# Fitting an antibody Fv to a Spy/CpxP family chaperone

A histidine sits near one end of this site, on a helix it shares with an isoleucine, a glutamine and an aspartate. Its ring can both stack and hydrogen-bond. The target is a Spy/CpxP family protein refolding chaperone from Paraburkholderia, possibly just one domain of it, and the binder is an antibody Fv.

Target sequence: MKELHAELKITPAEEDQWAKVADVMRNHAKTVDDLIQRRHDNAQQQNAVENLQSWNEIARANAEGSKAMLDAFSALYTSMPDSQKKLADAAFRPTEAHTK

Starting design: VH: QVQLVQSGAEVKKPGASVKVSCKASGYKIRFHYTHWVRQAPGQGLEWMGTIFALLDEINYAQKFQGRVSMTRDTSTSTVYMELSSLRYEDTAVYYCARDYSEGQFGFLGPYYHYLAYWGQGTLVTVSS VL: QSVLTQPASVSGSPGQSITISCTGTSSDVGNLYDVSWYQQHPGKAPKLMIYEDSKRASGVSSRFSGSKSGNTASLTISGLQAEDEADYYCFSRLRPKTSVFGGGTKLTVL

A model of the two together, with the target as the first chain:
């Protein structure tokens, strides 16, 4: 998060919104890790329904975390001037598709 | 294209340290897990650990806890693995590998532990 | 020894099918989760063949298939060809961010 904070040039006025983005990312990572650990710890004790429930909980947590990240980042992004939005667009650009 | 290019072969004495680099291109290392895997001559693959730059998340295999350090420099798109207190049995080819999270953040889906892209390997020889 | 046990070697003739097993050997492994399989030719980096227990990675021949039942995962190669001669490794999750390779299986094509 420190390197991304610097790359986006997060201003003092943006720090509260940035903190929310960082918290959402960390909380998602922890939630998914805890669910995976519980599935591992319970592997020998789960019946078929409990196994499906464990899988569904992880799928739901990923969907909810993705939405929470979108909501928090969109609020920050909307408040950014165009020059900062360009930095954010560049920083969040995924792996390039096929190159020539 | 995703590519991982590692630093050259090294020869070290017992008790020394080695730091292997893994330079990535075609993607942003900030959003992916980078894994380190070694292979001693004539032996199998051994997972050493993983690093996720965005959250500064690091997980080492218990065997290497206390001797391994994984770091990164996102400005140069480079990940590093340093192994200290080298022994003869640390002679191996060391690989870096990236997760399978195409078009996603590495931690937002189930693919962060599938090793889709590999570096060419770095031979580290521990010899007197 | 790895907590994931594979046979040290398997062999087959061209055109045959072979299966490589991967079995958890401790209570900490329990049921295998999120199994992947890697092929390694001599002197080369490993290549991802199968992920999520049974899904083929991009560009992998339909002759390769993966399956899992309880604590055992299997890689099956049908229509065996000379280029399939390589080492094969299973890889499975122990904890959310920690994983382990099986000991590896040398496939010989006769």
């Amino acid at each position: 998060m420190k390197e991304l904070h610097a790359e986006l040039k997060i201003t003092p006025a943006e720090e509260d919104q940035w903190a929310k983005v960082a918290d959402v990312m960390r909380n998602h990572a922890k939630t998914v890790d805890d669910l995976i650990q519980r599935r591992h710890d319970n592997a020998q004790q789960q019946n078929a329904v409990e196994n499906l429930q464990s899988w569904n909980e992880i799928a739901r947590a990923n969907a909810e975390g993705s939405k929470a990240m979108l909501d928090a980042f969109s609020a920050l992004y909307t408040s950014m001037p165009d020059s900062q939005k360009k930095l954010a667009d560049a920083a969040f650009r995924p792996t390039e598709a096929h190159t020539k | 294209q995703v590519q991982l290019v590692q630093s050259g072969a090294e020869v070290k004495k017992p008790g020394a340290s080695v730091k292997v680099s893994c330079k990535a291109s075609g993607y942003k290392i900030r959003f992916h897990y980078t894994h380190w895997v070694r292979q001693a001559p004539g032996q199998g693959l051994e997972w050493m650990g993983t690093i996720f730059a965005l959250l500064d998340e690091i997980n080492y295999a218990q065997k290497f806890q206390g001797r391994v350090s994984m770091t990164r420099d996102t400005s140069t798109s480079t990940v590093y693995m340093e192994l200290s207190s080298l022994r003869y049995e640390d002679t191996a080819v060391y690989y870096c590998a990236r997760d399978y999270s195409e078009g996603q953040f590495g931690f937002l889906g189930p693919y962060y532990h599938y090793l889709a892209y590999w570096g060419q390997g770095t031979l580290v020889t521990v010899s007197s | 020894q790895s907590v994931l046990t594979q046979p040290a070697s398997v062999s087959g003739s061209p055109g045959q099918s072979i299966t490589i097993s991967c079995t958890g050997t401790s209570s900490d492994v329990g049921n295998l989760y999120d199994v992947s399989w890697y092929q390694q030719h001599p002197g080369k980096a490993p290549k991802l063949m199968i992920y999520e227990d049974s899904k083929r990675a991009s560009g992998v021949s339909s002759r390769f298939s993966g399956s899992k039942s309880g604590n055992t995962a299997s890689l099956t190669i049908s229509g065996l060809q000379a280029e399939d001669e390589a080492d094969y490794y299973c890889f499975s999750r122990l904890r959310p961010k920690t994983s382990v390779f099986g000991g590896g299986t040398k496939l010989t094509v006769l």

Every structure and outcome here is computed, and none has been measured. Binder residues carry HC (heavy chain) or LC (light chain), while unprefixed residues belong to the target. Numbering runs sequentially along each chain rather than following an antibody scheme.

## Trial 1: LC Tyr33 to Trp and LC Lys97 to Arg

LC Tyr33, in CDR-L1, lies against Arg39 and His40 and hydrogen-bonds to the Arg39 backbone. LC Lys97, in CDR-L3, forms a salt bridge with Asp33. With both replaced, the modelled interface improves, and this design becomes the current lead.

The tryptophan covers Ile36, Gln37 and His40 and hydrogen-bonds to His40, while the arginine keeps the salt bridge. The broader ring plausibly fits this helix face better, though the two replacements share the credit.

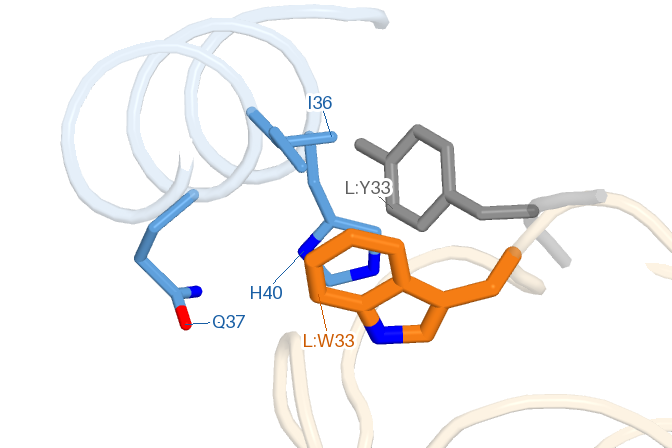
LC Tyr33 to Trp beside Ile36, Gln37 and His40, with the old side chain gray, the new one orange and target residues blue. Throughout, dashed lines are the polar contacts of just the one model drawn; the text follows the consensus of the predictions, so the two can differ.

## Trial 2: HC Tyr111 to Pro

HC Tyr111 sits in CDR-H3 and has no lasting contact with the target. The proline version is expected to be a stronger binder and takes over as the current lead.

The proline makes no consistent contact either, but HC Pro110 now meets Val32 and HC Phe107 meets Met69, while HC Gln104 loses a hydrogen bond to the Phe92 backbone. Proline restricts the backbone, so it may help by shaping the loop.

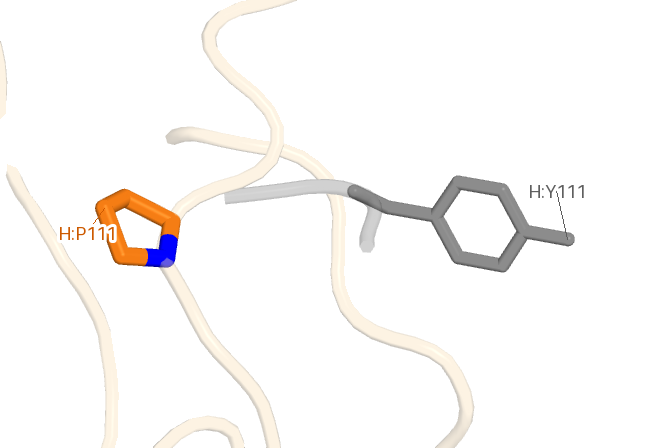
HC Tyr111 to Pro, with no target residue near enough to draw.

## Trial 3: HC Leu54 to Tyr and LC Trp33 to His

HC Leu54, in CDR-H2, nestles among Met1, Leu4 and Met25 and shares a backbone hydrogen bond with Met1. LC Trp33 covers Ile36, Gln37 and His40. The modelled interface deteriorates sharply, and the pair is dropped.

The complex cannot be placed reliably, so there are no new contacts to interpret. Tyrosine may be too bulky or polar for the greasy patch, and histidine offers less surface than tryptophan.

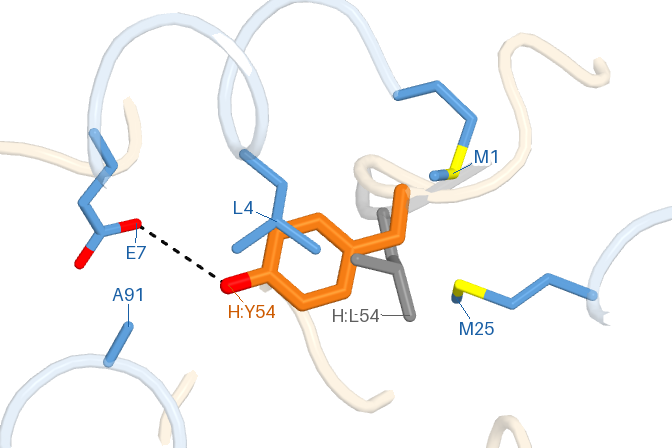
HC Leu54 to Tyr, shown with Met1, Leu4, Glu7, Met25 and Ala91.

## Trial 4: HC Arg30 to Asp and HC Leu54 to Phe

HC Arg30, in CDR-H1, pairs with Glu7, rests on Leu4 and hydrogen-bonds to the Ala91 backbone. HC Leu54 touches Met1, Leu4 and Met25. This variant is expected to be a much weaker binder than the current lead.

The phenylalanine retains the leucine's contacts and adds Met69. The aspartate, however, puts a negative charge beside Glu7. Turning attraction into repulsion is the likelier cause, although neither replacement is tested alone.

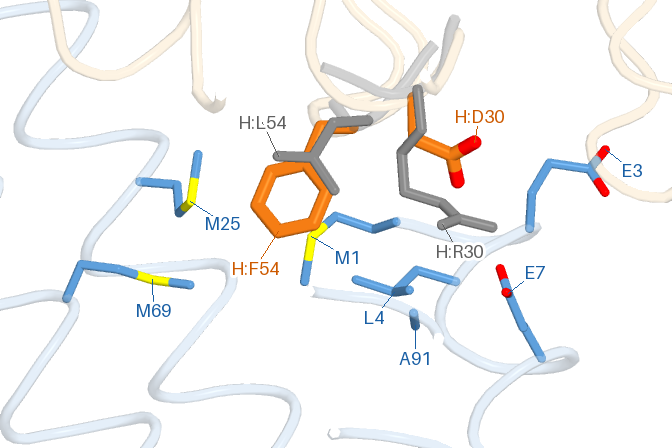
HC Arg30 to Asp and HC Leu54 to Phe, with Met1, Leu4, Glu7, Met25 and Met69.

## Trial 5: HC Tyr27 to Phe and LC Asn31 to Gln

HC Tyr27 only grazes Pro94. LC Asn31 leans on His40 and hydrogen-bonds to it through its own backbone. The modelled interface holds about level, so the current lead stays.

The phenylalanine remains peripheral, and the glutamine keeps the backbone bond while reaching toward Gln44. Both replacements are conservative, which probably explains the tolerance.

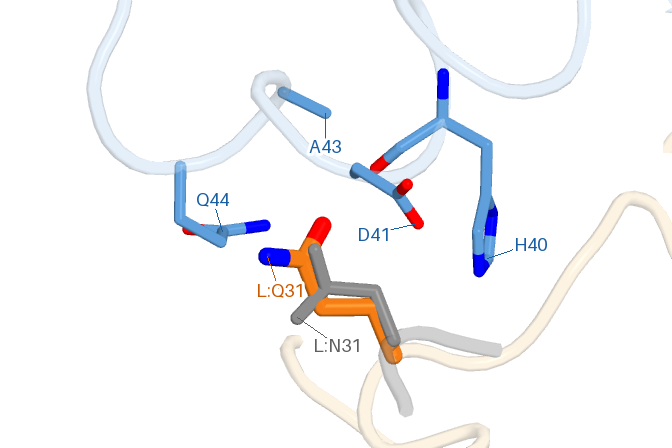
LC Asn31 to Gln near His40, Asp41, Ala43 and Gln44.

## Trial 6: HC Lys28 to Ser

HC Lys28, in CDR-H1, hydrogen-bonds to the backbone of Ala90, Ala91 and Arg93 and lies along Arg93 and Thr95. Serine here makes the modelled interface deteriorate severely and is not kept.

It merely brushes Arg93, Pro94 and Thr95, and those hydrogen bonds disappear. A helix ends here, and the exposed carbonyls at such an end suit a positive amine on a long arm. Serine apparently lacks the reach and charge to substitute.

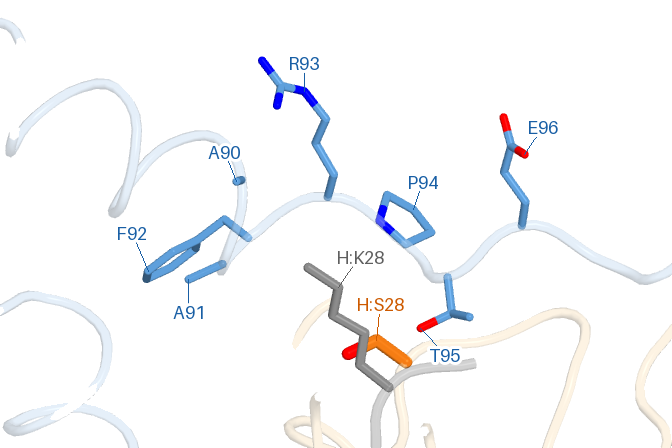
HC Lys28 to Ser beside the stretch from Ala90 to Glu96.

## Trial 7: LC Asn31 to Arg and LC Trp33 to Tyr

Both original residues touch His40, and LC Trp33 also spans Ile36 and Gln37. A far weaker binder is expected, leaving the current lead in place.

The arginine keeps the backbone bond to His40, but its side chain lies against Ala43 and Gln44. The tyrosine touches Ile36 and His40 and hydrogen-bonds to Gln37 instead of His40. A looser hold on the histidine may contribute, though the contacts hardly explain so large a drop.

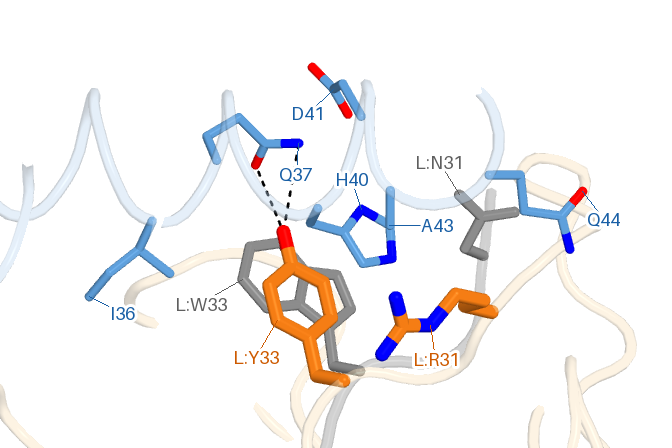
LC Asn31 to Arg and LC Trp33 to Tyr, with Ile36, Gln37, His40, Ala43 and Gln44.

## Trial 8: HC Phe107 to Leu and LC Asn31 to Val

HC Phe107, in CDR-H3, rests against Met69, and LC Asn31 against His40. Here the modelled interface deteriorates, and neither replacement is retained.

The valine preserves the His40 contacts, but the leucine finds no regular partner and the binder shifts on the target. Aromatic rings pair well with methionine, so losing the phenylalanine is the more plausible cause.

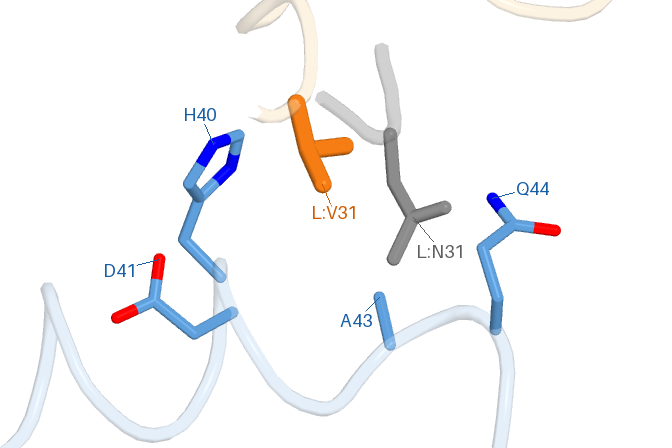
LC Asn31 to Val, shown with His40, Asp41, Ala43 and Gln44.

## Trial 9: HC Leu55 to Val and LC Arg97 to Ser

HC Leu55, in CDR-H2, contacts Met1, Met25 and Arg26, while LC Arg97 pairs with Asp33. The result is expected to be a much weaker binder and is discarded.

No trustworthy binding arrangement emerges. Valine shortens a hydrophobic contact and serine cannot form the salt bridge, so two supports may be failing together.

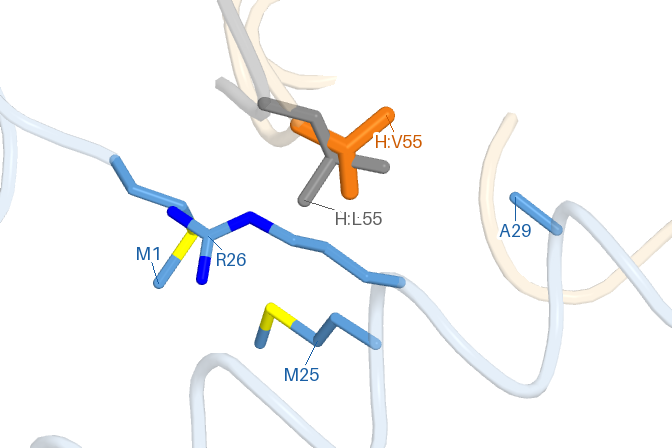
HC Leu55 to Val, with Met1, Met25, Arg26 and Ala29.

## Trial 10: HC Phe31 to Tyr and LC Val29 to Ile

HC Phe31, in CDR-H1, sits against Phe92, and LC Val29 just skims His40. Although both changes look small, the modelled interface deteriorates greatly, and the current lead stands.

The isoleucine stays marginal. The tyrosine hydrogen-bonds to the Ala91 backbone but gives up the Phe92 contact, suggesting that a polar bond is a poor exchange for that ring packing.

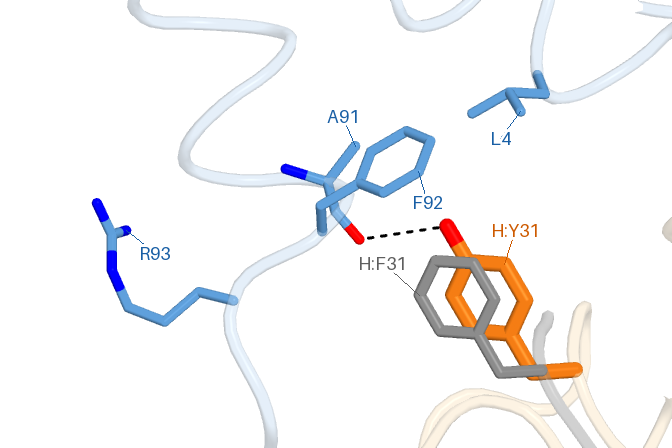
HC Phe31 to Tyr near Leu4, Ala91, Phe92 and Arg93.

## Trial 11: HC Pro110 to Asn

HC Pro110, in CDR-H3, touches Val32. The asparagine variant is expected to bind about as well as the current lead and is not adopted.

It hydrogen-bonds to Asn62 instead. A small nonpolar contact and a polar one seem roughly interchangeable here.

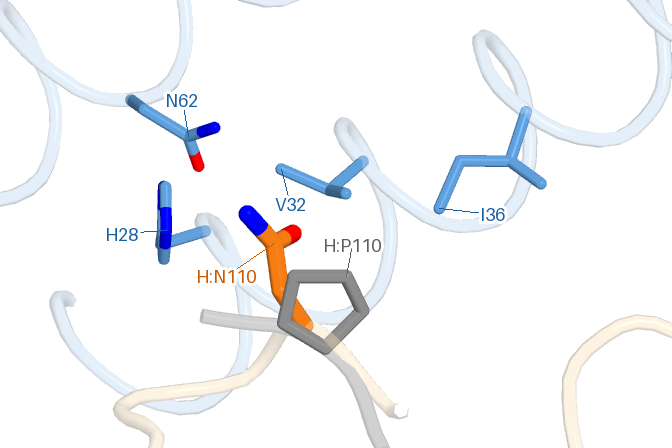
HC Pro110 to Asn among His28, Val32, Ile36 and Asn62.

## Trial 12: HC Leu54 to Val and HC Gln104 to Trp

HC Leu54 lies among Met1, Leu4 and Met25, and HC Gln104, in CDR-H3, rests on Pro94. A weaker binder is expected from this pair, which is set aside.

The valine keeps the backbone bond to Met1, but its side chain reaches only Met25. The tryptophan contacts Phe92 rather than Pro94. The underfilled hydrophobic patch could account for the loss, as could the new bulk in CDR-H3.

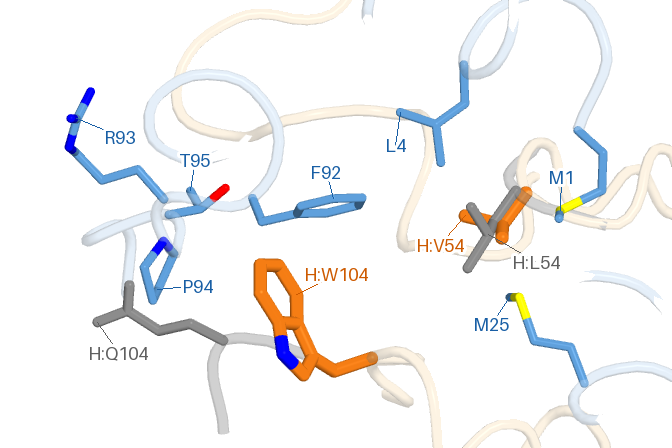
HC Leu54 to Val and HC Gln104 to Trp, with Met1, Leu4, Met25, Phe92 and Pro94.

## Trial 13: LC Trp33 to Tyr and LC Pro96 to Asn

LC Trp33 covers Ile36, Gln37 and His40, and LC Pro96, in CDR-L3, fits against Asp33, Ile36 and Gln37. The modelled interface deteriorates steeply, so both original residues stay.

The tyrosine touches Ile36 and His40 without the hydrogen bond, and the asparagine disengages. LC Arg93 gains a salt bridge with Asp33, apparently too little to offset the thinner coverage of the helix.

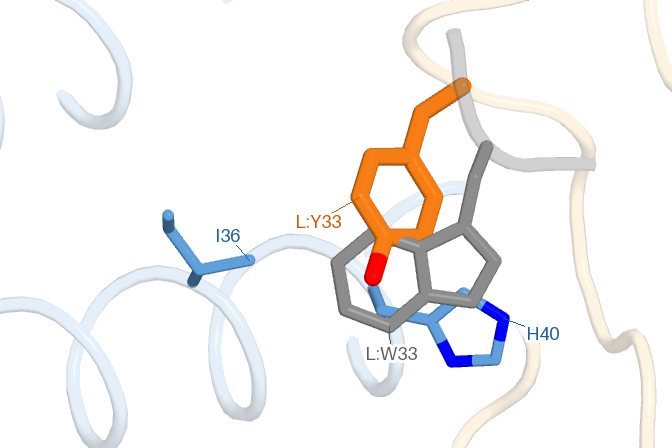
LC Trp33 to Tyr beside Ile36 and His40.

## Trial 14: HC Leu55 to Ser and LC Arg97 to Asp

HC Leu55 touches Met1, Met25 and Arg26, and LC Arg97 forms the salt bridge with Asp33. This design is expected to be far weaker as a binder and goes no further.

The serine scarcely reaches the methionines, and the aspartate makes no lasting contact. As in trial 9, hydrophobic bulk and positive charge go together, so their contributions cannot be separated.

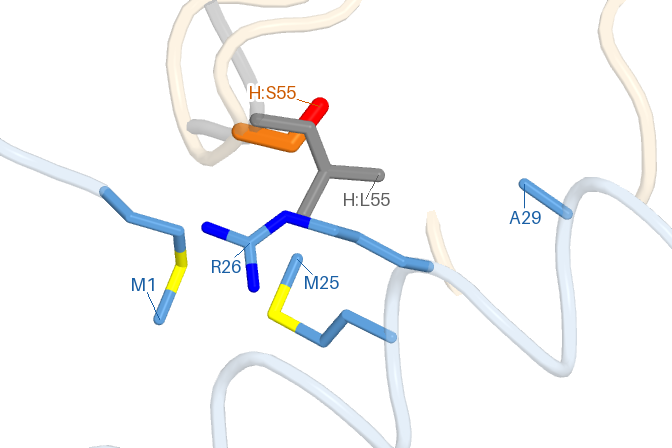
HC Leu55 to Ser, shown with Met1, Met25, Arg26 and Ala29.

## Trial 15: LC Trp33 to Glu and LC Pro96 to Met

LC Trp33 and LC Pro96 both contact Ile36 and Gln37, with the former also on His40 and the latter on Asp33. Replacing them makes the modelled interface deteriorate, and the current lead is unchanged.

The glutamate lies against His40 and Ala43, while the methionine finds no stable partner. Uncovering Ile36 and Gln37 is the likely cost, perhaps softened by a new salt bridge between LC Asp34 and Arg39.

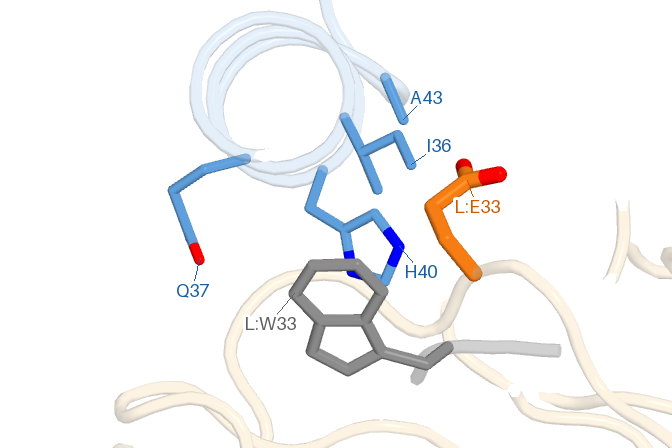
LC Trp33 to Glu, with Ile36, Gln37, His40 and Ala43.

## Trial 16: HC Asp99 to Leu and HC Ala116 to Asp

These residues sit at opposite ends of CDR-H3, and neither consistently touches the target. The variant is expected to be a stronger binder and becomes the current lead.

The new side chains also stay off the target. However, HC Phe107 and HC Leu108 gain contacts with His28, and HC Gln104 regains its bond to the Phe92 backbone, while HC Leu54 and HC Leu55 lose their packing against Met1. The pair may reposition the loop from its base, where the aspartate could pair with HC Arg98, as often happens in antibodies.

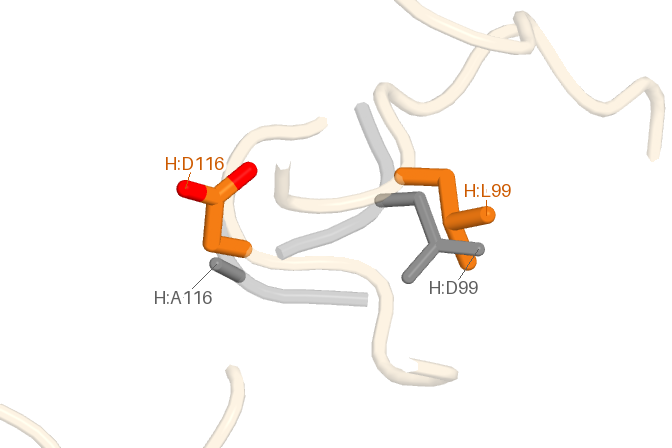
HC Asp99 to Leu and HC Ala116 to Asp, with no target residue close enough to show.

## Trial 17: HC Phe31 to Leu and LC Trp33 to Tyr

HC Phe31 rests on Phe92, and LC Trp33 spans Ile36, Gln37 and His40. The modelled interface deteriorates heavily, and the pair is rejected.

The leucine loses Phe92. The tyrosine touches Ile36, Arg39 and His40 and hydrogen-bonds to the target backbone, much as in the starting design. Both replacements of HC Phe31 forfeit the Phe92 contact, suggesting that it matters, though reverting the tryptophan probably costs something too.

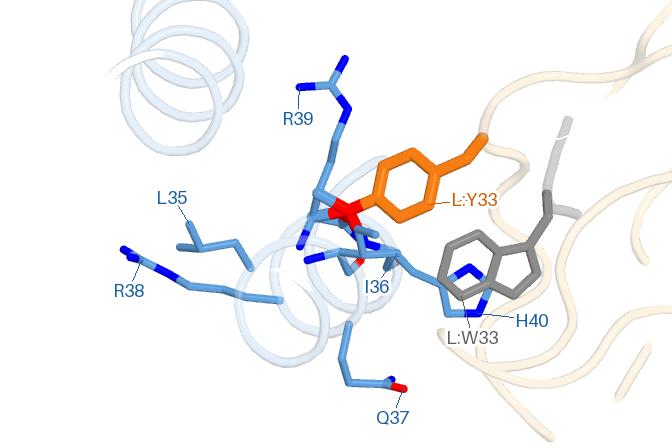
LC Trp33 to Tyr along the helix from Leu35 to His40.

## Trial 18: LC Val29 to Ile and LC Arg97 to Tyr

LC Val29 lightly brushes His40, while LC Arg97 pairs with Asp33. A much weaker binder is expected, and the current lead is kept.

Neither new residue holds a contact. Losing the salt bridge is the natural explanation, but the isoleucine also appears in trial 10 and cannot be cleared.

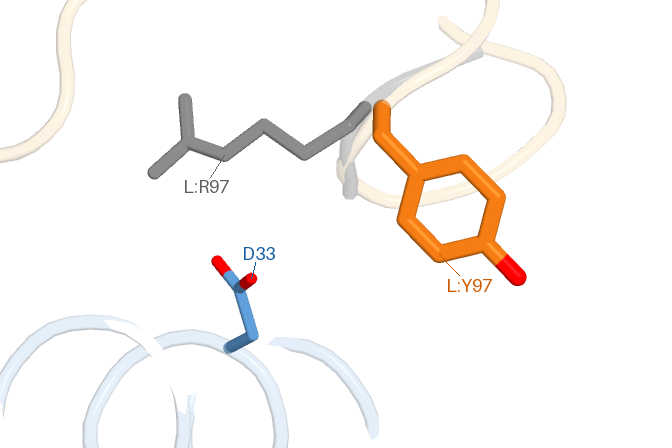
LC Arg97 to Tyr near Asp33.

## The overall best design

The best design comes from trial 16 and carries HC Asp99 to Leu, HC Tyr111 to Pro, HC Ala116 to Asp, LC Tyr33 to Trp and LC Lys97 to Arg. Its interface is confidently predicted, and it is expected to be a much stronger binder than the starting design.

Final design: VH: QVQLVQSGAEVKKPGASVKVSCKASGYKIRFHYTHWVRQAPGQGLEWMGTIFALLDEINYAQKFQGRVSMTRDTSTSTVYMELSSLRYEDTAVYYCARLYSEGQFGFLGPPYHYLDYWGQGTLVTVSS VL: QSVLTQPASVSGSPGQSITISCTGTSSDVGNLWDVSWYQQHPGKAPKLMIYEDSKRASGVSSRFSGSKSGNTASLTISGLQAEDEADYYCFSRLRPRTSVFGGGTKLTVL

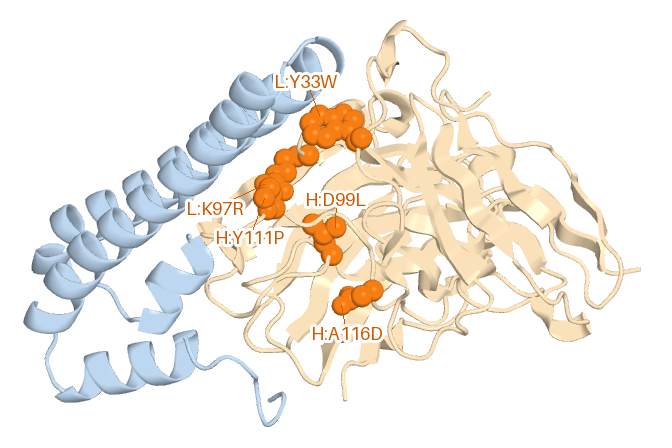
The final complex, with the target pale blue, the binder pale orange and side chains that differ from the start as orange spheres.

## What this target wants

Along the helix from Asp33 to His40, the predictions favor a broad tryptophan at LC position 33, a compact proline at LC 96 and a positive charge at LC 97. Where a helix ends at Ala90 to Phe92, they favor the long, charged HC Lys28, the clearest case because it is tested alone. Nearby, they favor HC Arg30 facing Glu7 and a plain aromatic ring at HC 31 against Phe92.

The patch around Met25 appears to suit leucines at HC 54 and 55, with HC Phe107 and HC Leu108 covering the surface toward His28 and Met69. Residues that may shape CDR-H3 also count: the predictions favor HC Pro111, and HC Leu99 together with HC Asp116.

The changes to avoid, on these predictions, are acidic residues facing Glu7 or Asp33, shortened hydrophobic side chains and smaller rings against His40, though most of that evidence comes from paired replacements. HC 27, HC 110 and LC 31 seem to allow modest variation.